# Fitting a nanobody to a bacterial sulfur carrier

The site on the bacterial molybdopterin synthase sulfur carrier subunit posed a problem of mixed chemistry. Its strands and loops exposed aromatic and aliphatic side chains right beside acidic and basic ones, so a binder had to cover greasy surface while leaving nearby charges paired or solvated.

Target sequence: MRVNVHFYGFVRDVVDTSRIAIETSQDISVRELLDLASKRFGEALRERLLSGSGELQANVRVFVGEDETASLETPISDGQNGSTEVKVFVLSATAGG

Starting nanobody: QVQLQESGGGSVQPGGSLTLSCAASGYGVSVLPTGWFRQAPGKENEGVAAINGEGDELTYADSVKGRFTISRDNAKDTVYLRMNSLKPEDTAIYYCASIRRNYVTGRTRLYWGQGTQVTVSS

Predicted complex (target, then binder):
Amino acid sequence: MRVNVHFYGFVRDVVDTSRIAIETSQDISVRELLDLASKRFGEALRERLLSGSGELQANVRVFVGEDETASLETPISDGQNGSTEVKVFVLSATAGG
Amino acid sequence: QVQLQESGGGSVQPGGSLTLSCAASGYGVSVLPTGWFRQAPGKENEGVAAINGEGDELTYADSVKGRFTISRDNAKDTVYLRMNSLKPEDTAIYYCASIRRNYVTGRTRLYWGQGTQVTVSS
């Protein structure tokens, strides 16, 4: 399965490209997807997206296809053609809000 | 169905001003935080300004602080971006985005406008 991850908003200083593709042989959760993206771009991205407790920052929204994910534990299933689109929006420059 | 409509773009000289508007309409949705984003030719999308649902948390990209002001009119479900002291590097397509809950379906969805062009050149 291929997951195409798109970054929008106040994230440009922590990612060097707005799009990456992640190939996986099995279903992964939104949390696992964000962990893989953080390994690609570094700890600064992880800190932008996740709190110290591992929860999504209040200013971050994640969409699987057209729908916002209900939790980070939601499995990402194959889309049509064996790929899925995930959008990560950072709605402000700080996690405060 | 929710629609976002940007307006107010155009061409101005350096040092000029423009005000962008983003009006939202549709059934079965509530207003959520709205932001302005831009994309210049050959560059990645970047956040410009954002305002939360209460209107009391404002965020600006460092490149626009002191020059741009975001505001919202809740009665009109409209968000504004007042841009002063415009520079050539502000040239881009400006998009508004909103996260809206459709309380009929219970789904929260992301909405983008179609974009409005801002060009700053002599």
């Amino acid at each position: 399965m291929r997951v195409n991850v798109h970054f929008y908003g106040f994230v440009r200083d922590v990612v060097d490209t707005s799009r990456i593709a992640i190939e996986t042989s099995q279903d992964i959760s939104v949390r696992e997807l964000l962990d893989l993206a953080s390994k690609r771009f570094g700890e600064a991205l992880r800190e932008r997206l996740l709190s110290g407790s591992g929860e999504l920052q209040a200013n971050v929204r994640v969409f699987v296809g057209e729908d916002e994910t209900a939790s980070l534990e939601t499995p990402i299933s194959d889309g049509q053609n064996g790929s899925t689109e995930v959008k990560v929006f950072v709605l402000s420059a700080t996690a405060g809000g | 169905q929710v629609q976002l409509q940007e307006s107010g773009g155009g061409s101005v000289q350096p040092g000029g001003s423009l005000t962008l508007s983003c009006a939202a309409s549709g059934y079965g949705v509530s207003v959520l935080p709205t932001g302005w984003f831009r994309q210049a030719p050959g560059k990645e999308n970047e956040g410009v300004a954002a305002i939360n649902g209460e209107g009391d948390e404002l965020t600006y990209a460092d490149s626009v602080k002191g020059r741009f002001t975001i505001s919202r009119d809740n009665a009109k479900d409209t968000v504004y971006l007042r841009m002063n002291s415009l520079k050539p590097e502000d040239t881009a397509i400006y998009y508004c985005a909103s996260i809206r809950r459709n309380y009929v379906t219970g789904r929260t969805r992301l909405y983008w406008g179609q974009g409005t062009q801002v060009t700053v050149s002599s």

The binding outcomes here were computed from predicted structures, and neither was measured. Numbering runs sequentially along each chain and follows no antibody scheme.

At the start, the nanobody's framework met target Y8, G9, R12, T17, S18 and F89, while CDR2 covered F10 and reached the C-terminal tail. CDR3 lay across target R61, F63, F89 and L91 and alongside the acidic stretch from E66 to E68. Each mutant was made from the current lead, the best design up to that point, and compared with it.

## 1. G53L/G55N/T108V

G53L/G55N/T108V was predicted to come out level with the starting design. Neither CDR2 position, 53 or 55, had a steady target contact before or after. In CDR3, valine still rested against target E68 but lacked the backbone hydrogen bond that threonine had made there. The starting design remained the lead.

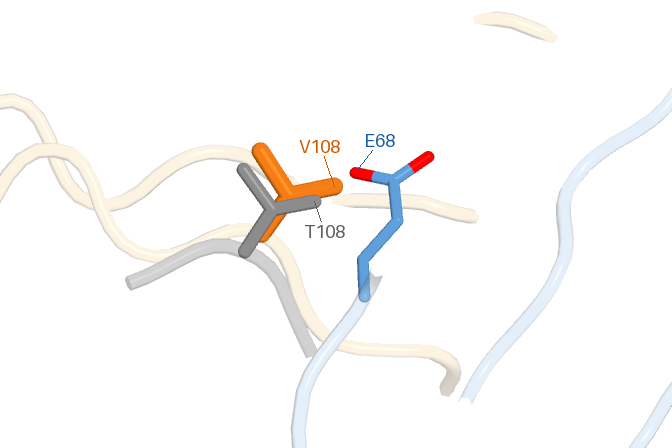
T108V beside target E68, with the old side chain gray, the new one orange and the target blue. Only one of the repeated predictions is pictured each time, with dashes for its possible hydrogen bonds; some don't hold up in repeat predictions, and the text doesn't count them.

## 2. P33W

Following P33W, the nanobody was predicted to bind more strongly. The CDR1 proline had made no steady contact, whereas tryptophan reached target F89 and L91, and covering this hydrophobic pair with a broad indole probably explained the gain. Binder L110 also acquired a backbone hydrogen bond with target E66, while binder T59 lost touch with A93. P33W was carried forward.

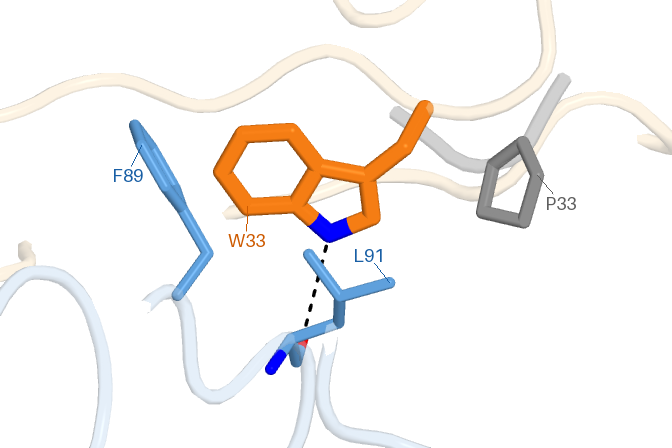
P33W with target F89 and L91.

## 3. T59I/L110R

T59I/L110R was expected to compromise binding severely. Isoleucine kept threonine's contacts with target F10 and S92. Arginine still lay against target F63, K87 and F89, but traded the backbone bond with E66 for a hydrogen bond to the G65 backbone and brought a positive charge close to K87. Repulsion was a plausible cause, although T59I could have contributed. Neither was kept.

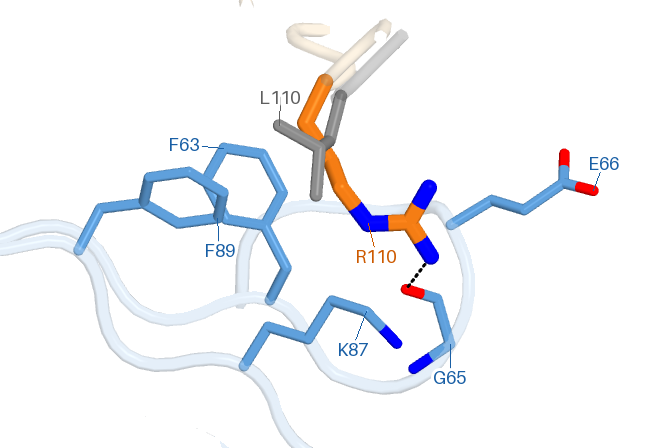
L110R among target F63, G65, E66, K87 and F89.

## 4. W33P/V104R

Predicted binding after W33P/V104R was weaker. The restored proline touched target L91 but could not reach F89, and binder L110 lost its backbone bond with target E66 and its contact with K87. Binder position 104 had no steady contact either way, so losing the indole was the likelier cause, in agreement with mutant 2. The lead kept W33.

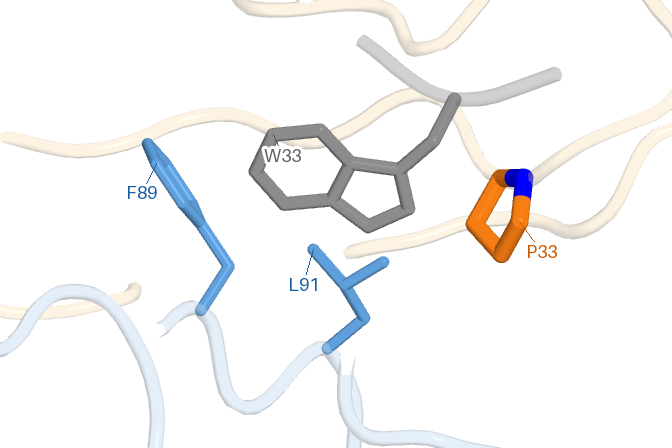
W33P with target F89 and L91.

## 5. E57F/T108L/R109W

With E57F/T108L/R109W in place, modelled binding was weaker than for the current lead. Phenylalanine made fuller contact with target S92, but tryptophan gave up arginine's salt bridge to target D67 and only grazed F63 and E66. The backbone bonds from binder 108 and 110 to target E68 and E66 also disappeared. These polar losses seemed to outweigh the added packing, and the mutant was dropped.

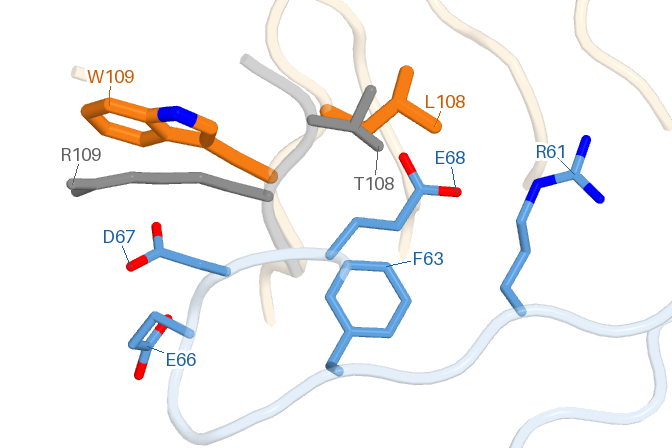
T108L and R109W near target R61, F63, E66, D67 and E68.

## 6. V29F/T108V

V29F/T108V was predicted to come out ahead of the current lead. The contacts did not explain why: binder position 29 had no steady partner on the target, and valine kept both the packing and the backbone bond with target E68. T108V had also appeared in the neutral first mutant, but neither substitution was tried alone. Both joined P33W in the lead.

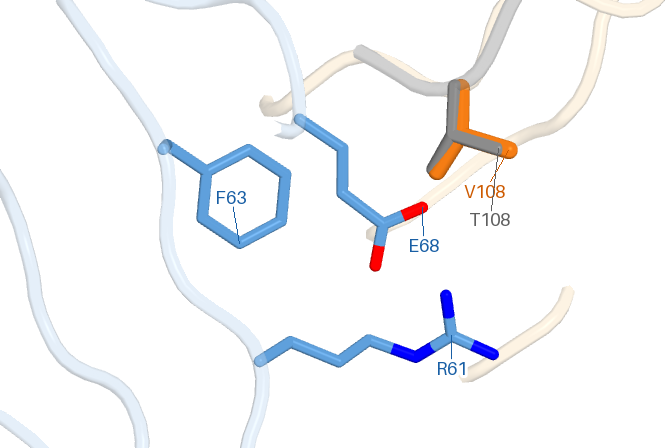
T108V near target R61, F63 and E68.

## 7. T59G/R109E/L110I

Following T59G/R109E/L110I, the nanobody was predicted to bind far more weakly. Glycine only brushed target F10, where threonine had covered F10, S92 and A93. Glutamate lost the salt bridge to target D67, and isoleucine retained F89 but not F63, E66 or K87. The backbone bonds to target E66 and E68 went too. With damage so widespread, no single substitution could be blamed, and none was kept.

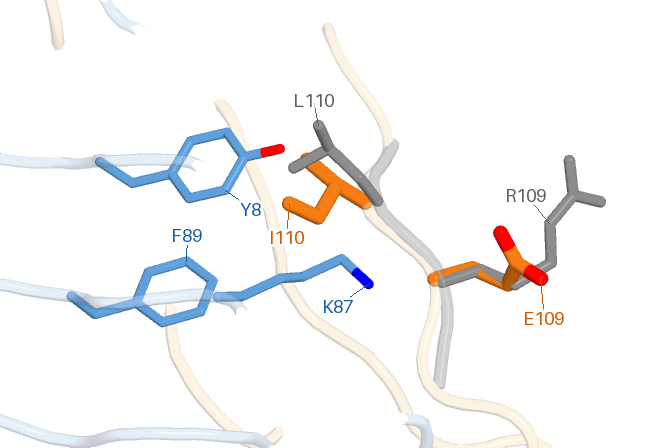
L110I and R109E with target Y8, K87 and F89, the old binder laid onto the new pose.

## 8. R107Y/V108K

R107Y/V108K was expected to impair binding greatly. Tyrosine lost arginine's salt bridge to target D67 and found no steady replacement. Lysine preserved the packing and backbone bond with target E68, and binder I99 gained contact with target L91. The salt bridge was the only visible loss, which seemed too little to account for so large a drop. The lead stood.

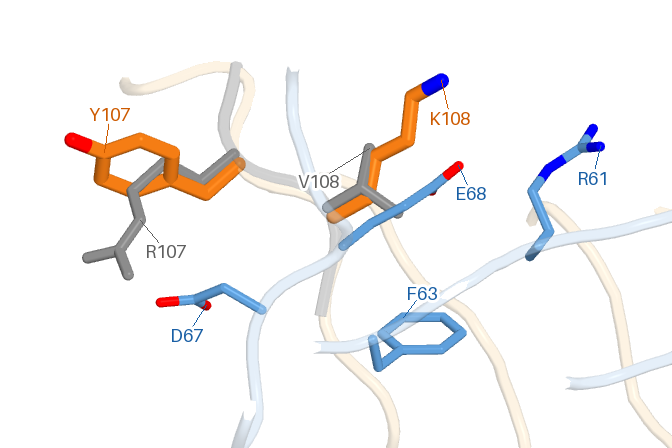
V108K and R107Y near target R61, F63, D67 and E68.

## 9. R107W

Computed binding after R107W was about the same. The salt bridge to target D67 disappeared again, and binder L110 lost contact with target K87, at no apparent cost. This bridge therefore looked dispensable, perhaps because binder R109 also paired with D67. That shifted suspicion in mutant 8 toward V108K, without proving it. The lead retained R107.

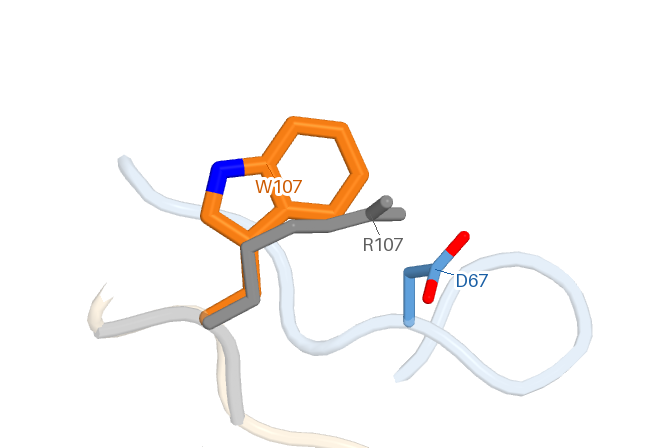
R107W with target D67.

## 10. L32F/I99V/L110N

With L32F/I99V/L110N in place, predicted binding was weaker than for the current lead. Phenylalanine settled against target R61, while the shorter valine lost R61 and kept F63. Asparagine stayed against target F63 and F89 and hydrogen-bonded to K87, but lost the backbone bond with E66. Binder R109 gained a salt bridge to target E66. The new contacts apparently did not repay the loss of nonpolar bulk beside the aromatic rings, and the lead was unchanged.

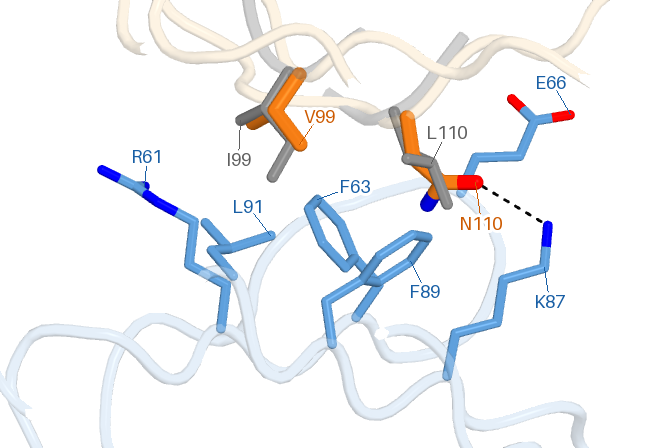
L110N and I99V among target R61, F63, E66, K87, F89 and L91.

## 11. I99V/V108Y

I99V/V108Y was predicted to fall far behind the current lead. Valine again lost target R61, while tyrosine kept the packing and backbone bond with target E68. Over in CDR2, A50 came away from target F10, hinting that the CDR3 substitutions had disturbed how the whole nanobody sat. Their effects could not be separated, and both were discarded.

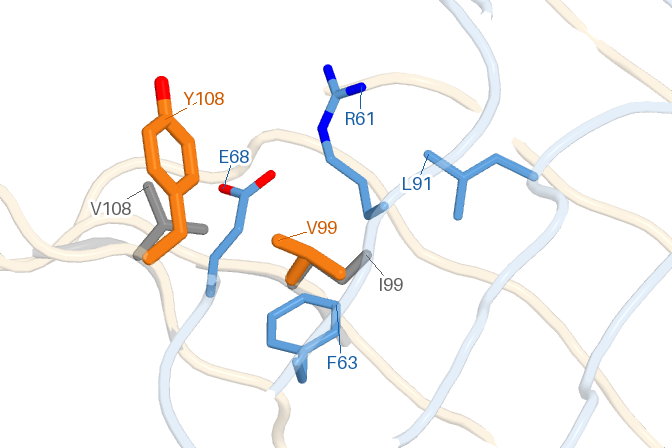
V108Y and I99V near target R61, F63, E68 and L91.

## 12. V108Y/R109K/L110Y

Following V108Y/R109K/L110Y, the nanobody was expected to bind more weakly. Lysine preserved the salt bridge to target D67. Binder Y108 added contact with target F63, and Y110 hydrogen-bonded to target K87 and the G65 backbone. However, the backbone bonds with target E66 and E68 were lost, and binder W33 left F89. The two bulky rings may have displaced the loop, and the lead stayed as it was.

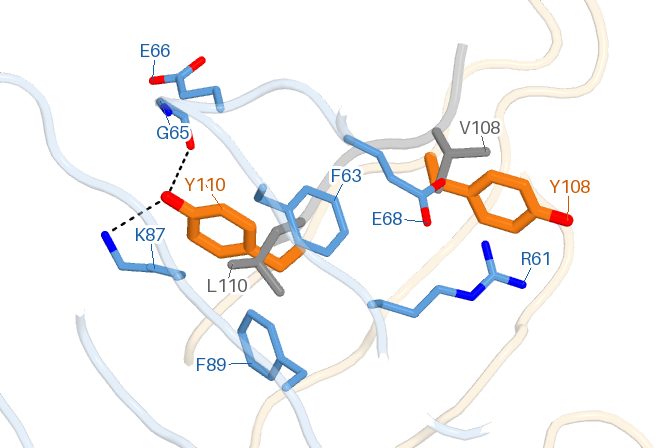
L110Y and V108Y among target R61, F63, G65, E66, E68, K87 and F89.

## 13. I99V/V108P/L110E

I99V/V108P/L110E was predicted to compromise binding badly. The model gave no reliable placement, so the new contacts could not be read. On chemical grounds, proline removed a backbone NH where the binder had paired with target E68, and glutamate put a charge where leucine had covered target F63 and F89. Either might have hurt, and nothing was carried forward.

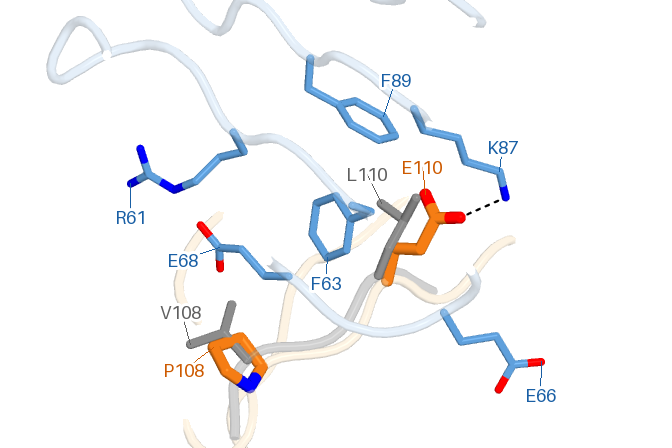
L110E and V108P with target R61, F63, E66, E68, K87 and F89.

## 14. I99P/L110V

Modelled binding after I99P/L110V was much weaker. The pose was again too uncertain to interpret. In the lead, these two residues had together covered target R61, F63, E66, K87 and F89. Proline at 99 might have distorted the base of CDR3, and a β-branched valine might have fitted poorly at 110, but both ideas remained conjecture. The lead held.

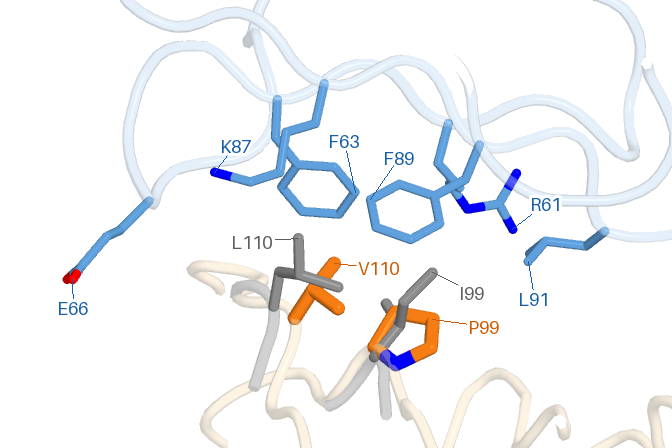
L110V and I99P with target R61, F63, E66, K87, F89 and L91.

## 15. T59A

With T59A in place, predicted binding was far weaker than for the current lead. Alanine kept target S92 but lost F10 and A93. Elsewhere, binder A50 left target F10, binder N45 left Y8, and binder W33 lost a hydrogen bond to the L91 backbone. Such broad effects from one small substitution suggested that threonine helped seat the nanobody between F10 and the target's tail. T59 stayed.

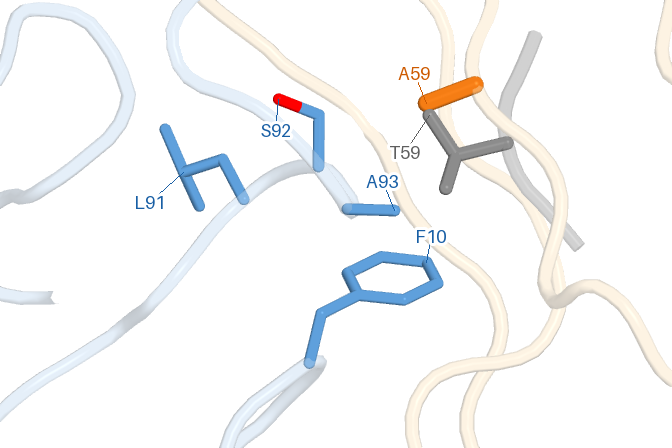
T59A with target F10, L91, S92 and A93.

## 16. G55N/R107K/L110P

G55N/R107K/L110P was predicted to finish ahead of the current lead. Asparagine made no steady contact, and lysine maintained the salt bridge to target D67. Proline sat on target F63 and F89, giving up K87 and, having no backbone NH, the bond with E66. Binder I99 now reached target F89 and binder V108 reached F63. This shared cover of the aromatic rings probably helped, even though binder R101 approached the like charge of target R61. All three substitutions entered the lead.

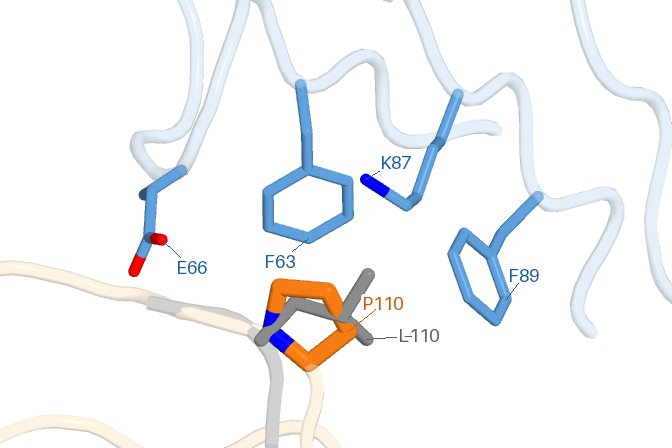
L110P with target F63, E66, K87 and F89.

## 17. P110G

Following P110G, the nanobody was expected to bind much more weakly. Where proline had rested on target F63 and F89, glycine merely skimmed F63 and E66. Binder W112 picked up target K87, while binder E44 lost R12. Removing the ring probably cost both nonpolar packing and loop rigidity, so proline was retained.

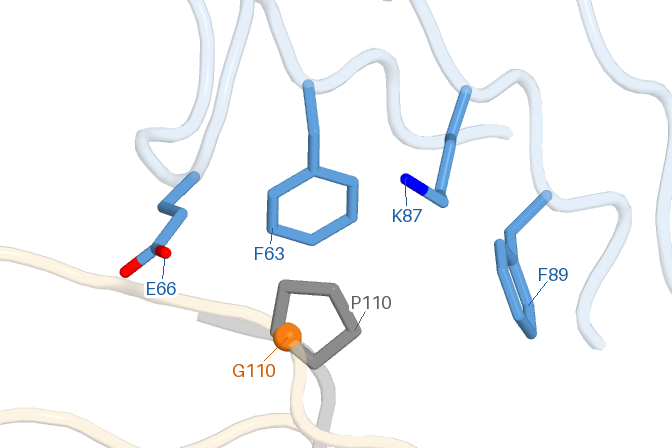
P110G with target F63, E66, K87 and F89.

## 18. I99L/V108P/R109E

I99L/V108P/R109E was predicted to weaken binding sharply. Leucine kept target F63 but lost R61 and F89, proline lost the packing and backbone bond with E68, and glutamate forfeited the salt bridges to E66 and D67. Binder W33 and F37 also came off target F89. As in mutant 7, an acid at 109 looked ill suited to this acidic loop, though it was never tested alone. The lead was unchanged.

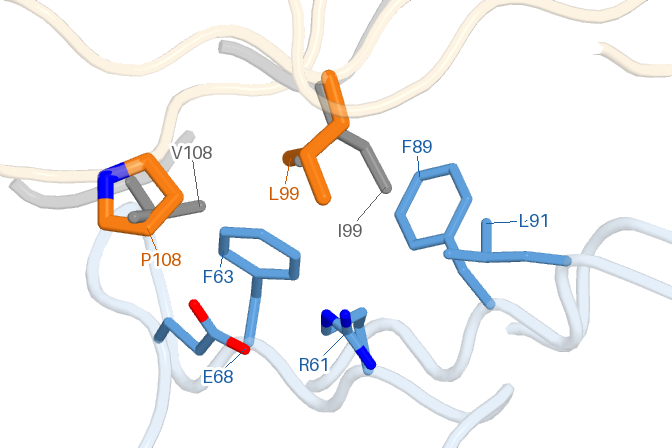
V108P and I99L among target R61, F63, E68, F89 and L91.

## 19. P110L

Computed binding after P110L was weaker. Leucine recovered the backbone bond with target E66 and the contact with K87, and binder N45 returned to target Y8. In exchange, binder I99, V108 and R109 lost their packing against target F89, F63 and E66, respectively. This reversion isolated a benefit of proline, which seemed to lie in how it arranged its neighbours. P110 stayed.

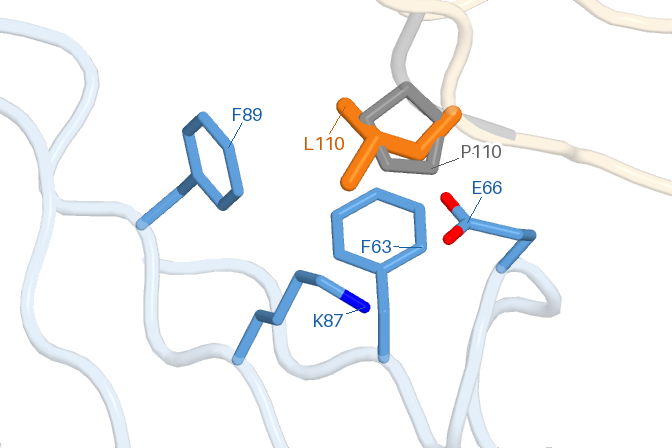
P110L with target F63, E66, K87 and F89.

## What this target wants from a binder

The best design was mutant 16, carrying V29F/P33W/G55N/R107K/T108V/L110P. It was predicted to bind far better than the starting nanobody, with a confidently modelled interface.

Final sequence: QVQLQESGGGSVQPGGSLTLSCAASGYGFSVLWTGWFRQAPGKENEGVAAINGENDELTYADSVKGRFTISRDNAKDTVYLRMNSLKPEDTAIYYCASIRRNYVTGKVRPYWGQGTQVTVSS

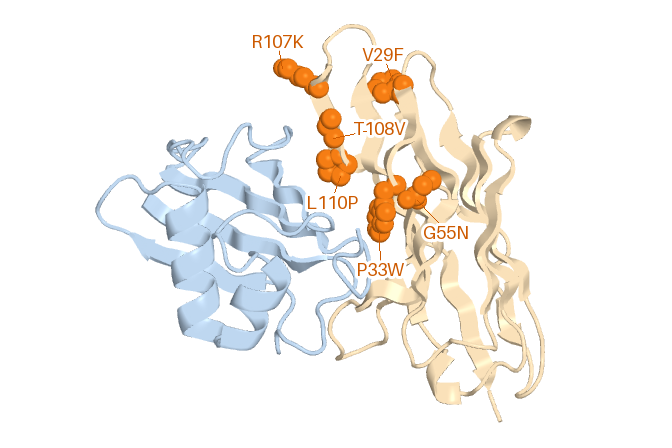
The final complex, with the target pale blue, the binder pale orange and the side chains that differ from the start shown as orange spheres.

The predictions favored close nonpolar cover of target F63, F89 and L91. On the binder, that meant tryptophan at 33, isoleucine at 99 and proline at 110, where leucine was second best despite its extra hydrogen bond. They also favored threonine at 59, against target F10, S92 and A93. Single substitutions supported the choices at 33, 59 and 110, whereas I99 was only replaced alongside other residues, always with a predicted loss.

Along the target's acidic loop, the models favored a compact residue such as valine at binder 108, with its backbone paired to target E68, and a positive side chain at 109 facing E66 and D67. The charge at binder 107 appeared optional. Binder F37, E44, E46, G47, A50 and W112 completed the interface, mainly around target Y8 to S18, but were never varied.

The predictions argued most directly against trimming binder 59 to alanine or 110 to glycine. Less directly, the combined mutants disfavored an acid at 109, charged, polar, aromatic or β-branched residues at 110, and proline or large side chains at 108.